The target was the tRNA threonylcarbamoyladenosine biosynthesis protein TsaE, from the FCB group of bacteria.

Target sequence: MIDQVALEKLASRIACRMGPGSRLFLSGDLGSGKSVFARAVLRELGVSGCIPSPSYIVDAVYFVPDLEIHHIDLYRLKGIPDEMEFYGIHAALQSDAAIIVEWAERLDSVILKTGIFVRISFTDNPIMREVEIDDRSLAGN

Starting nanobody, numbered sequentially along the chain: QVQLQESGGGLVQAGGSLRLSCAVSGITFSLWDFYWYRQAPGKQRELVAIILDDGITAYADSAKGRFTISRDNTKNTVYLQMDNLKPEDTAVYYCNAPYERGDYWGQGTQVTVSS

Co-folded model of the target and the binder:
């Protein structure tokens, strides 16, 4: 269990390992801390200024030195193929960009095989969260 | 030169426990985060646990509630206590020290859990 300050620190440390081709998939219920986590990652990668939620536009694109970053929020989508094509999500996932996806559980499981997976859950303590991290981006032999 | 050396692996029956150690040299240990990864035959290397420089920890879903990562800054050593082991935990376990454009890795220690 961790509070918001610890969640943001963990996010910043994960971001230090991200670069071109990195995929970060965030899951958890509404208000669990996905956007807090995502913003901390974007800040560490060099994004400055206001970072509004991309829930309406689906894909917010940021450019920092030597890195294109996509912040994708699937909250409003059903995750069906027509939506993925319409919003260019498959094209983004094929690119060299760093990609952060909120509500990633709405993606096809085939897409969710490689990358960093973070699930943020509520606890009985309203200021504390449970965080689970699976990193499948550092392939071995 | 940075070195990470894992130890404490071996054969254990299901339900048993092991404690892995990772001895670290060549860096200022107290300033670094450490990770445990594992790789089963024919599978991708996967994260097991994280410990930050200040003791913040996080776990993979498969490790949560059974495994405990810890660090001893006086001995420059990272530990992974593994309890209630299952055959699915059979893998080579690697200690990892993240670095911005690359990581330091140990050679790994084999853990084998028999049914």
């Amino acid at each position: 269990m961790i509070d918001q300050v610890a969640l943001e620190k963990l996010a910043s440390r994960i971001a230090c390992r991200m670069g071109p081709g990195s995929r970060l998939f965030l899951s958890g219920d509404l208000g669990s801390g996905k956007s807090v986590f995502a913003r901390a990652v974007l800040r560490e990668l060099g994004v400055s200024g206001c970072i509004p939620s991309p829930s309406y536009i689906v894909d917010a694109v940021y450019f920092v030195p030597d890195l294109e970053i996509h912040h994708i929020d699937l909250y409003r989508l059903k995750g069906i193929p027509d939506e993925m094509e319409f919003y260019g999500i498959h094209a983004a996932l094929q690119s060299d960009a760093a990609i952060i996806v909120e509500w990633a559980e709405r993606l096809d499981s085939v897409i969710l095989k490689t990358g960093i997976f973070v699930r943020i859950s509520f606890t009985d303590n309203p200021i504390m969260r449970e965080v689970e991290i699976d990193d499948r981006s550092l392939a071995g032999n | 030169q940075v070195q990470l050396q894992e130890s404490g692996g071996g054969l254990v029956q299901a339900g048993g426990s092991l404690r892995l150690s990772c001895a670290v040299s060549g860096i200022t240990f107290s300033l670094w985060d450490f990770y445990w990864y594992r790789q089963a035959p024919g599978k991708q290397r996967e994260l097991v646990a994280i410990i930050l420089d200040d003791g913040i920890t996080a776990y993979a879903d498969s490790a949560k509630g059974r495994f405990t990562i810890s660090r001893d800054n006086t001995k420059n050593t990272v530990y992974l206590q593994m309890d209630n082991l299952k055959p699915e935990d059979t893998a080579v376990y690697y200690c990892n020290a993240p670095y911005e454009r690359g990581d330091y890795w140990g050679q790994g220690t084999q853990v084998t859990v028999s049914s």

All structures and outcomes described here are computed predictions, not laboratory measurements.

## Variant 1: E100N

The swap E100N, in the binder's CDR3 loop, was predicted to make the nanobody bind far more tightly. Glu100 had made no lasting contact with the target, and Asn100 only grazed the target's helical Cys16. So light a touch hardly explained the gain, which may have owed more to removing a negative charge from the loop. This variant became the running best.

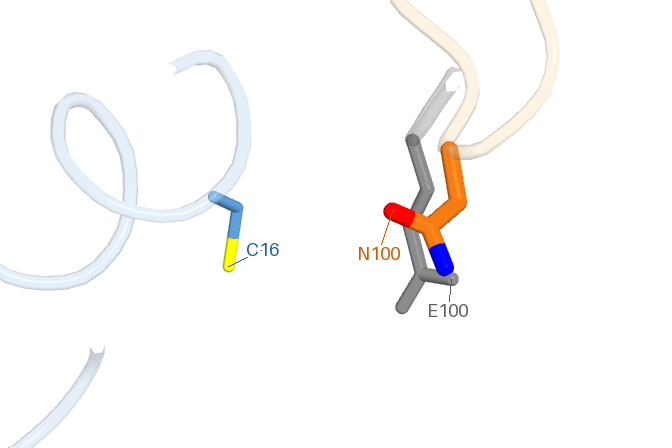
E100N beside the target's Cys16, with the old side chain in gray, the new one in orange and the target in blue. These views use one predicted model apiece and draw its polar contacts as dashes; a bond that most other predictions lack is treated as absent in the text.

## Variant 2: G102R

G102R, also in CDR3, was predicted to be neutral. Neither glycine nor arginine engaged the target steadily. Hydrogen bonds appeared elsewhere, from the binder's Ala60, Lys64 and Asn96 to the target's Ile133, Val131 and Arg17 respectively, but brought no net benefit. The running best kept Gly102.

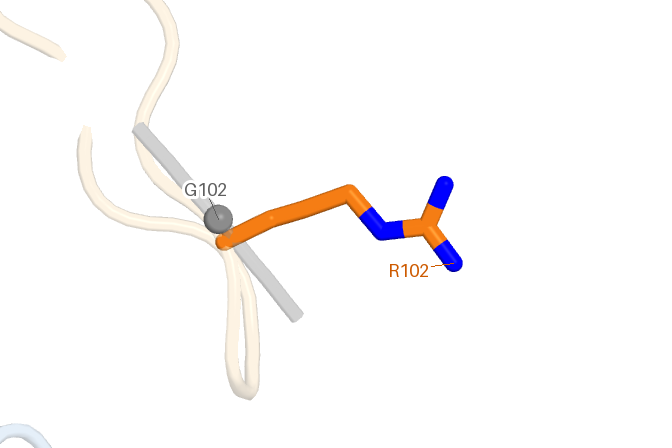
G102R, with no target residue near enough to be drawn.

## Variant 3: I56N

With I56N, in CDR2, the modelled interaction became much weaker. Ile56 had rested against Ala6 and Lys9 on the target's N-terminal helix, whereas the asparagine variant could not be placed reliably on the target. A polar amide was probably a poor substitute for a branched hydrocarbon against the methyl group of Ala6. Ile56 stayed.

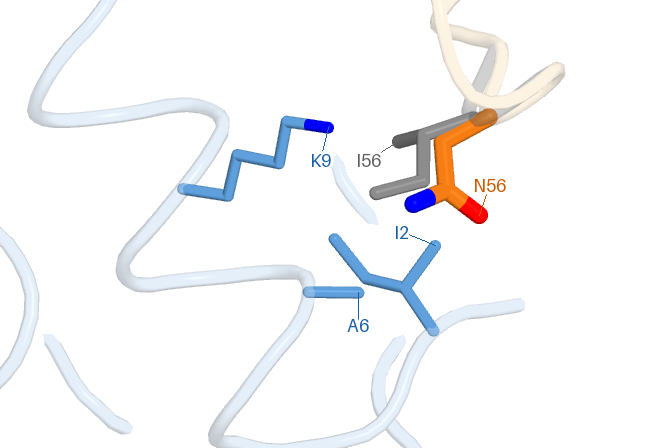
I56N laid onto the earlier design's pose, near the target's Ile2, Ala6 and Lys9.

## Variant 4: D33S

The CDR1 swap D33S was computed to be strongly unfavorable. Asp33 had lain against the target's Arg13 and formed a salt bridge with it. Serine, shorter and uncharged, could not supply that pairing, which may explain why no dependable binding arrangement emerged. The swap was dropped.

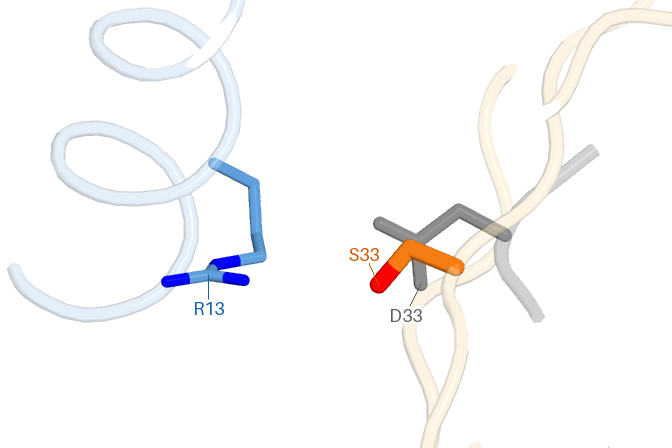
D33S next to the target's Arg13.

## Variant 5: D53L

D53L, in CDR2, gave a far poorer predicted binder. Asp53 had formed salt bridges with the target's Lys9 and Arg13, and with leucine the position of the nanobody became uncertain. The likely difficulty was a nonpolar side chain facing charged groups to which it could offer no hydrogen bond. Asp53 was retained.

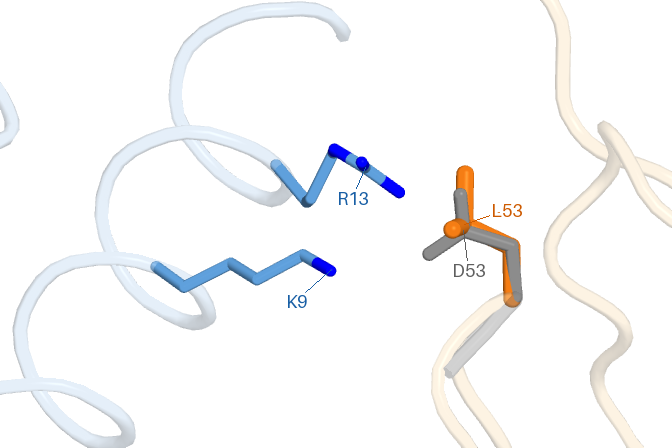
D53L superimposed on the earlier design's pose, with the target's Lys9 and Arg13.

## Variant 6: L52F/I56F

The paired CDR2 swaps L52F/I56F were predicted to be highly deleterious. Leu52 had nestled against the target's Lys9 and Arg13, and Ile56 against Ala6 and Lys9. With both replaced by phenylalanine, no convincing complex was obtained. The rings may have been too bulky for this face of the helix, although this variant could not separate their effects. Neither was kept.

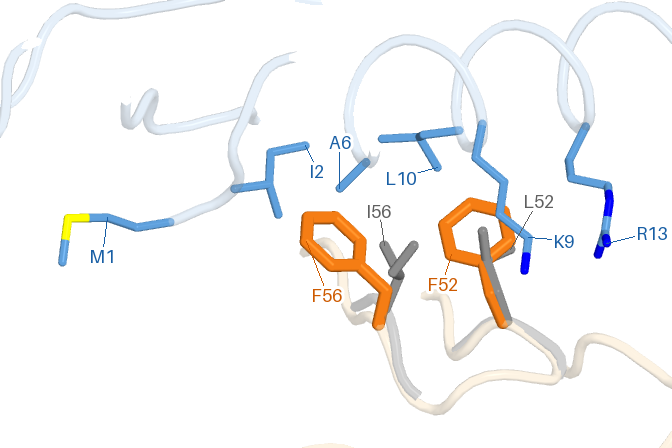
L52F/I56F laid onto the earlier design's pose, near target residues including Ala6, Lys9, Leu10 and Arg13.

## Variant 7: F29L

The nanobody carrying F29L, in CDR1, was predicted to bind more weakly. Neither residue made steady contact with the target, and the only change noted was a new hydrogen bond from the binder's Asn96 to the target's Arg17. The contacts did not explain the loss, though Phe29 may have helped support its own loop. It remained in place.

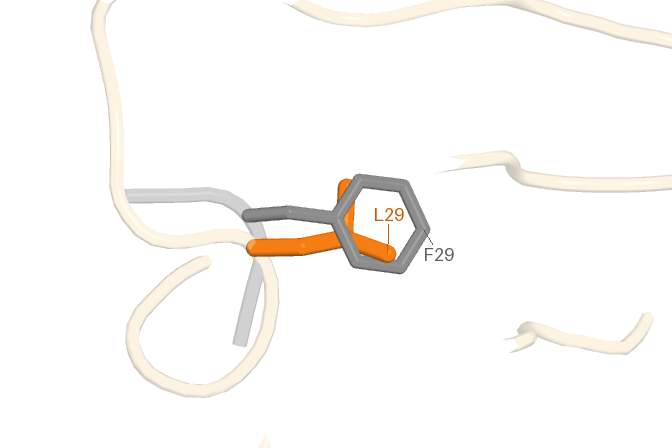
F29L, with no target residue within drawing range.

## Variant 8: I56Y

I56Y made the modelled interaction much weaker. In place of the fit of Ile56 against the target's Ala6 and Lys9, there was no well-defined docking. Both a small amide and a large aromatic ring had now fared badly here, suggesting that the site needed a compact, nonpolar side chain. The running best was unchanged.

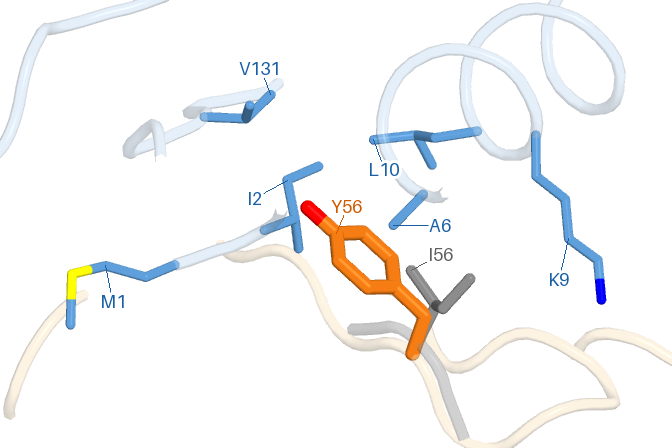
I56Y placed on the earlier design's pose, near target residues including Ile2, Ala6, Lys9 and Leu10.

## Variant 9: L52F

On its own, L52F was computed to be strongly unfavorable. Leu52 had lain along the target's Lys9 and Arg13, whose hydrocarbon stems can serve as a nonpolar surface, but the phenylalanine variant had no trustworthy placement. This swap was therefore enough to cause a large predicted loss without I56F, perhaps because a rigid ring could not settle where leucine had. Leu52 was kept.

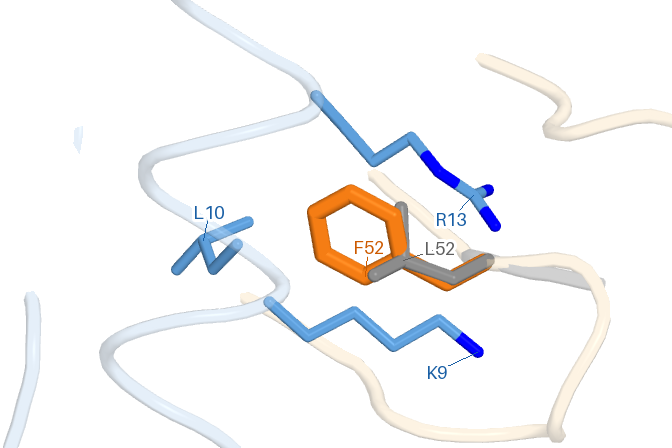
L52F overlaid on the earlier design's pose, with the target's Lys9, Leu10 and Arg13.

## Variant 10: Y99R/G102R

Y99R/G102R, both in CDR3, produced a far better predicted binder. Neither position held a steady target contact before or after. Instead, the binder's Arg101 gained a hydrogen bond to the backbone of the target's Met18, and Asn96 gained one to Arg17.

The Asn96 bond had also appeared in variants that brought no improvement, so the Arg101 contact was the more distinctive change. Because G102R alone had been neutral, the gain seemed to need Y99R, by itself or with its partner, possibly through a rearrangement of the loop. Both swaps joined E100N in the running best.

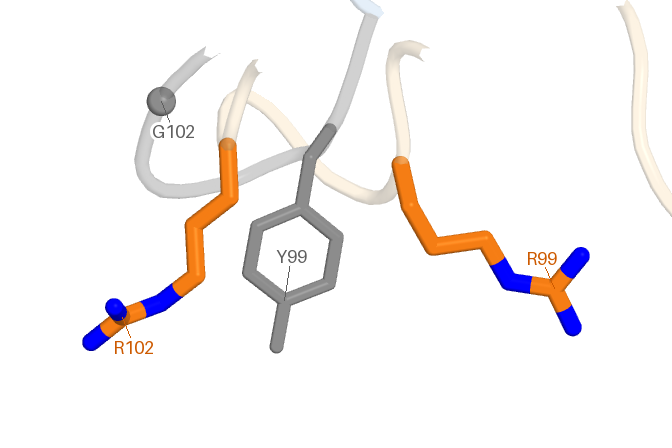
Y99R/G102R, with no target residue close enough to appear.

## Variant 11: A58T

The CDR2 swap A58T was predicted to be highly deleterious. Ala58 had touched the target's Leu10, on the helix, and Ile133, on a strand. Thr58 kept both contacts and added a hydrogen bond to the backbone of the target's Val131, so the contacts alone did not account for the loss. A larger, partly polar side chain may have fitted poorly in this hydrophobic spot. Ala58 stayed.

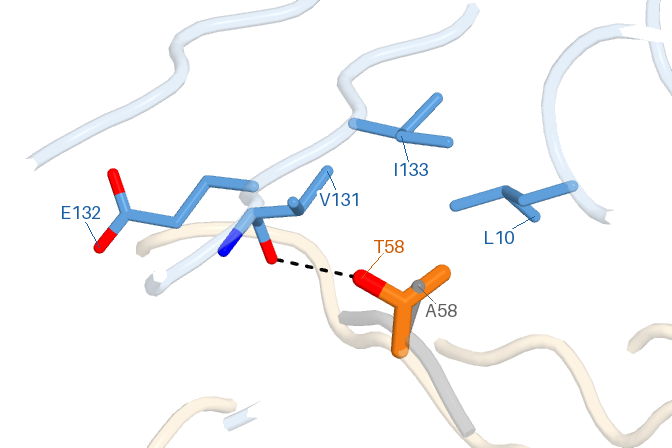
A58T among the target's Leu10, Val131, Glu132 and Ile133.

## Variant 12: I56D

With I56D, the nanobody was predicted to bind far more weakly. Ile56 had covered the target's Ala6, and the aspartate variant yielded no reliable complex. Although the target's Lys9 was nearby, a possible charge pairing apparently could not replace the nonpolar fit. The swap was discarded.

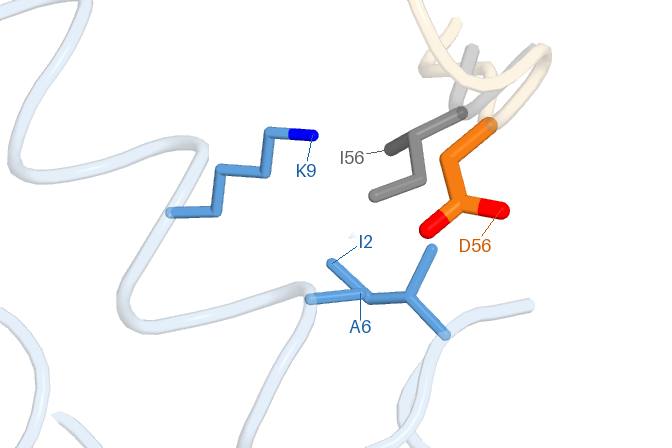
I56D near the target's Ile2, Ala6 and Lys9.

## Variant 13: P98L

P98L, in CDR3, was computed to be favorable. Leu98 leaned on the target's Arg17, as proline had. The larger change was at the binder's Arg101, which now lay against the target's Cys16 and gained hydrogen bonds to the backbone of Ala15 and Cys16. Meanwhile, the framework residue Tyr37 lost its hydrogen bond to Arg17.

Removing proline's backbone constraint may have let Arg101 reach the end of the target helix, where exposed carbonyl groups suit a positively charged hydrogen-bond donor. Leu98 was carried into the running best.

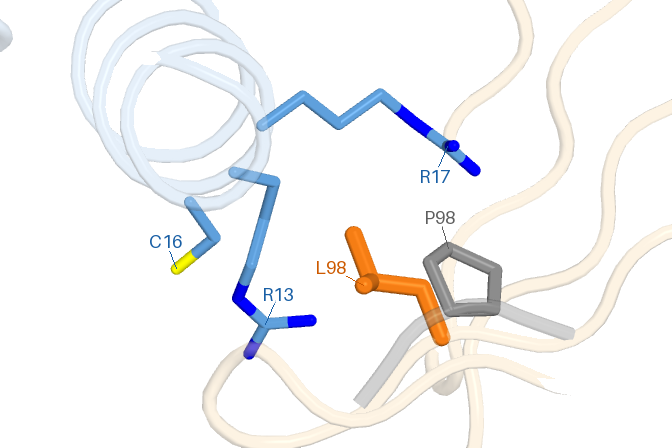
P98L beside the target's Arg13, Cys16 and Arg17.

## Variant 14: L98Y

L98Y gave a much poorer predicted binder. Tyr98 kept leucine's contact with the target's Arg17, touched Cys16 and hydrogen-bonded to its backbone, while the binder's Ile56 regained contact with Lys9. However, Arg101 lost its contact with Cys16 and its bonds to the backbone of Ala15 and Cys16. The larger ring appeared to displace a more valuable neighbor, and Leu98 was retained.

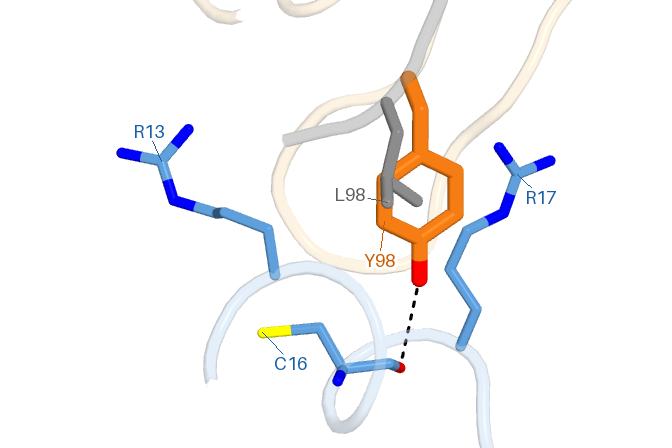
L98Y with the target's Arg13, Cys16 and Arg17.

## Variant 15: D33W/R101L

Under D33W/R101L, spanning CDR1 and CDR3, the modelled interaction became far weaker. Asp33 had paired with the target's Arg13, and Arg101 had hydrogen-bonded to the backbone of Ala15, Cys16 and Met18. The variant could not be docked with any certainty. Tryptophan lacked the charge for the first role and leucine the donors for the second, but the loss could not be apportioned between them. Both were dropped.

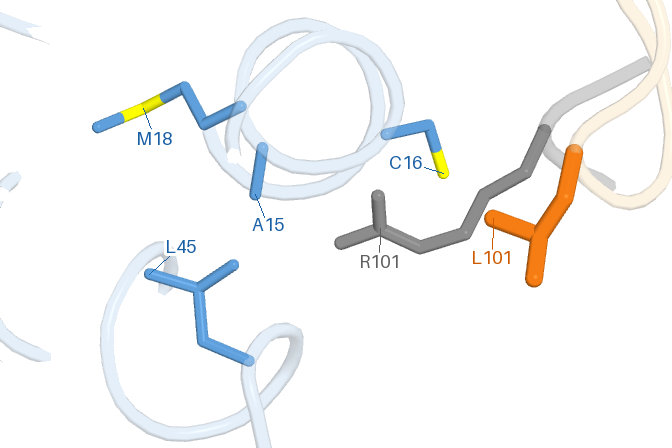
R101L laid onto the earlier design's pose, near the target's Ala15, Cys16, Met18 and Leu45.

## Variant 16: D53N

D53N left predicted binding essentially unchanged. The salt bridges from Asp53 to the target's Lys9 and Arg13 gave way to a hydrogen bond from Asn53 to Lys9. Taken with D53L, this suggested that polarity mattered more here than a full charge, perhaps because the binder's Asp33 and Asp54 already paired with those basic residues. The running best kept Asp53.

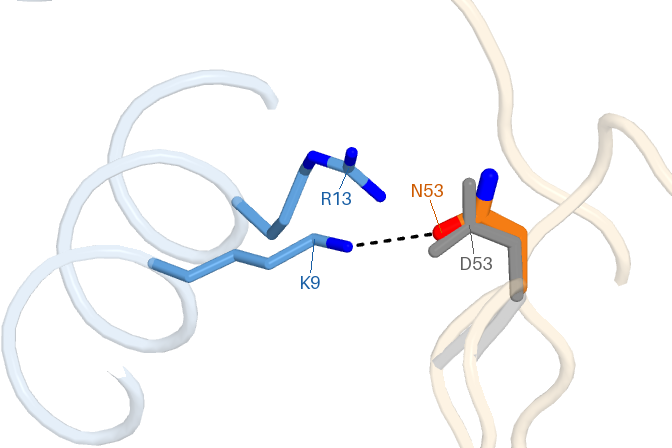
D53N facing the target's Lys9 and Arg13.

## Variant 17: L52Y/I56L

L52Y/I56L was predicted to be strongly deleterious. Leu52 had fitted against the target's Lys9, Leu10 and Arg13, and Ile56 against Ala6, but the variant had no clear binding position. The result echoed the earlier trouble with a ring at position 52. Since I56L was never tried alone, its own effect remained unknown. Neither swap was adopted.

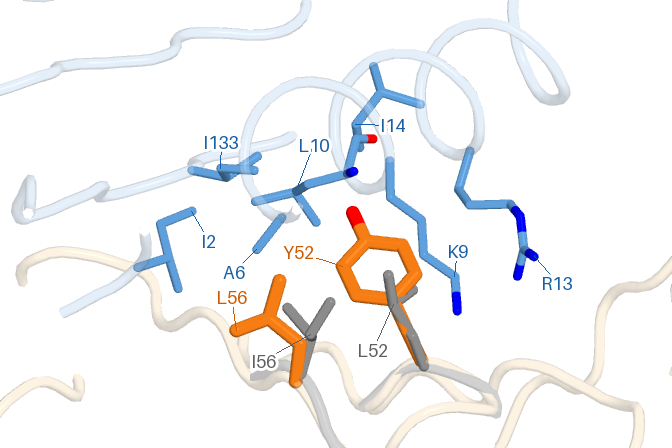
L52Y/I56L set on the earlier design's pose, near target residues including Ala6, Lys9, Leu10 and Arg13.

## Variant 18: D33F

The nanobody with D33F was predicted to bind much more weakly. Asp33 had been salt-bridged to the target's Arg13, and phenylalanine left the complex poorly defined. Aromatic rings can stack against arginine, but the losses with both small and large uncharged replacements pointed to a need for the carboxylate. Asp33 remained.

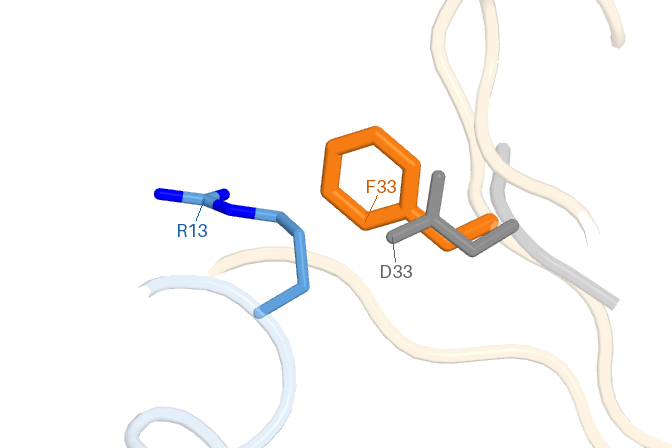
D33F beside the target's Arg13.

## What the predictions favored

The best design overall carried P98L/Y99R/E100N/G102R, all in CDR3. It had a confidently modelled interface and was predicted to bind far more tightly than the starting nanobody.

Final sequence: QVQLQESGGGLVQAGGSLRLSCAVSGITFSLWDFYWYRQAPGKQRELVAIILDDGITAYADSAKGRFTISRDNTKNTVYLQMDNLKPEDTAVYYCNALRNRRDYWGQGTQVTVSS

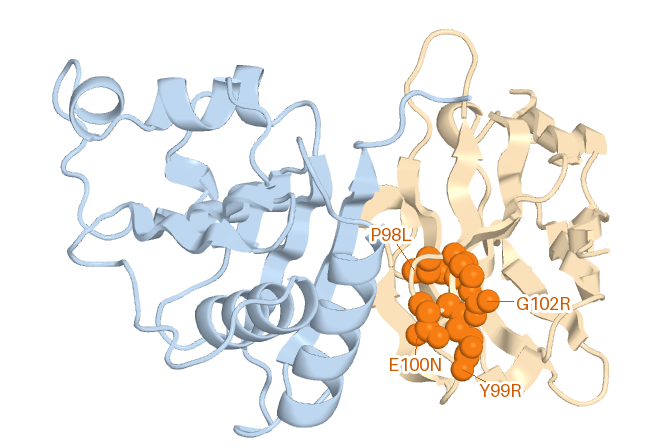
The final complex, with the target in pale blue, the binder in pale orange and the side chains that differ from the start as orange spheres.

Along the target's helix, the predictions favored polar groups for the charged tips of Lys9 and Arg13 and compact hydrocarbons for the surface beside them. The binder's Asp33 appeared essential, whereas position 53 accepted aspartate or asparagine. Leu52, Ile56 and Ala58 were preferred over every alternative tried against the patch formed by the target's Ala6, Lys9, Leu10 and Ile133.

Other modelled contacts were never tested by a swap. The binder's Tyr59, Ala60 and Leu47 made backbone hydrogen bonds to the target strand at Ile133 and Asp135. Its Asp54, Asp61, Lys64 and Asp103 formed salt bridges with the target's Lys9, Arg119, Glu130 and Glu132, and Arg17, respectively.

At the end of the helix, the predictions favored leucine at binder position 98 against the target's Arg17, with Arg101 free to reach the backbone of Ala15, Cys16 and Met18. They also favored Asn100 and the Arg99 and Arg102 pair, despite little or no direct contact. The changes to avoid were loss of the charge at 33, a nonpolar side chain at 53, rings at 52, 56 or 98, polar side chains at 56 or 58, and leucine in place of Phe29.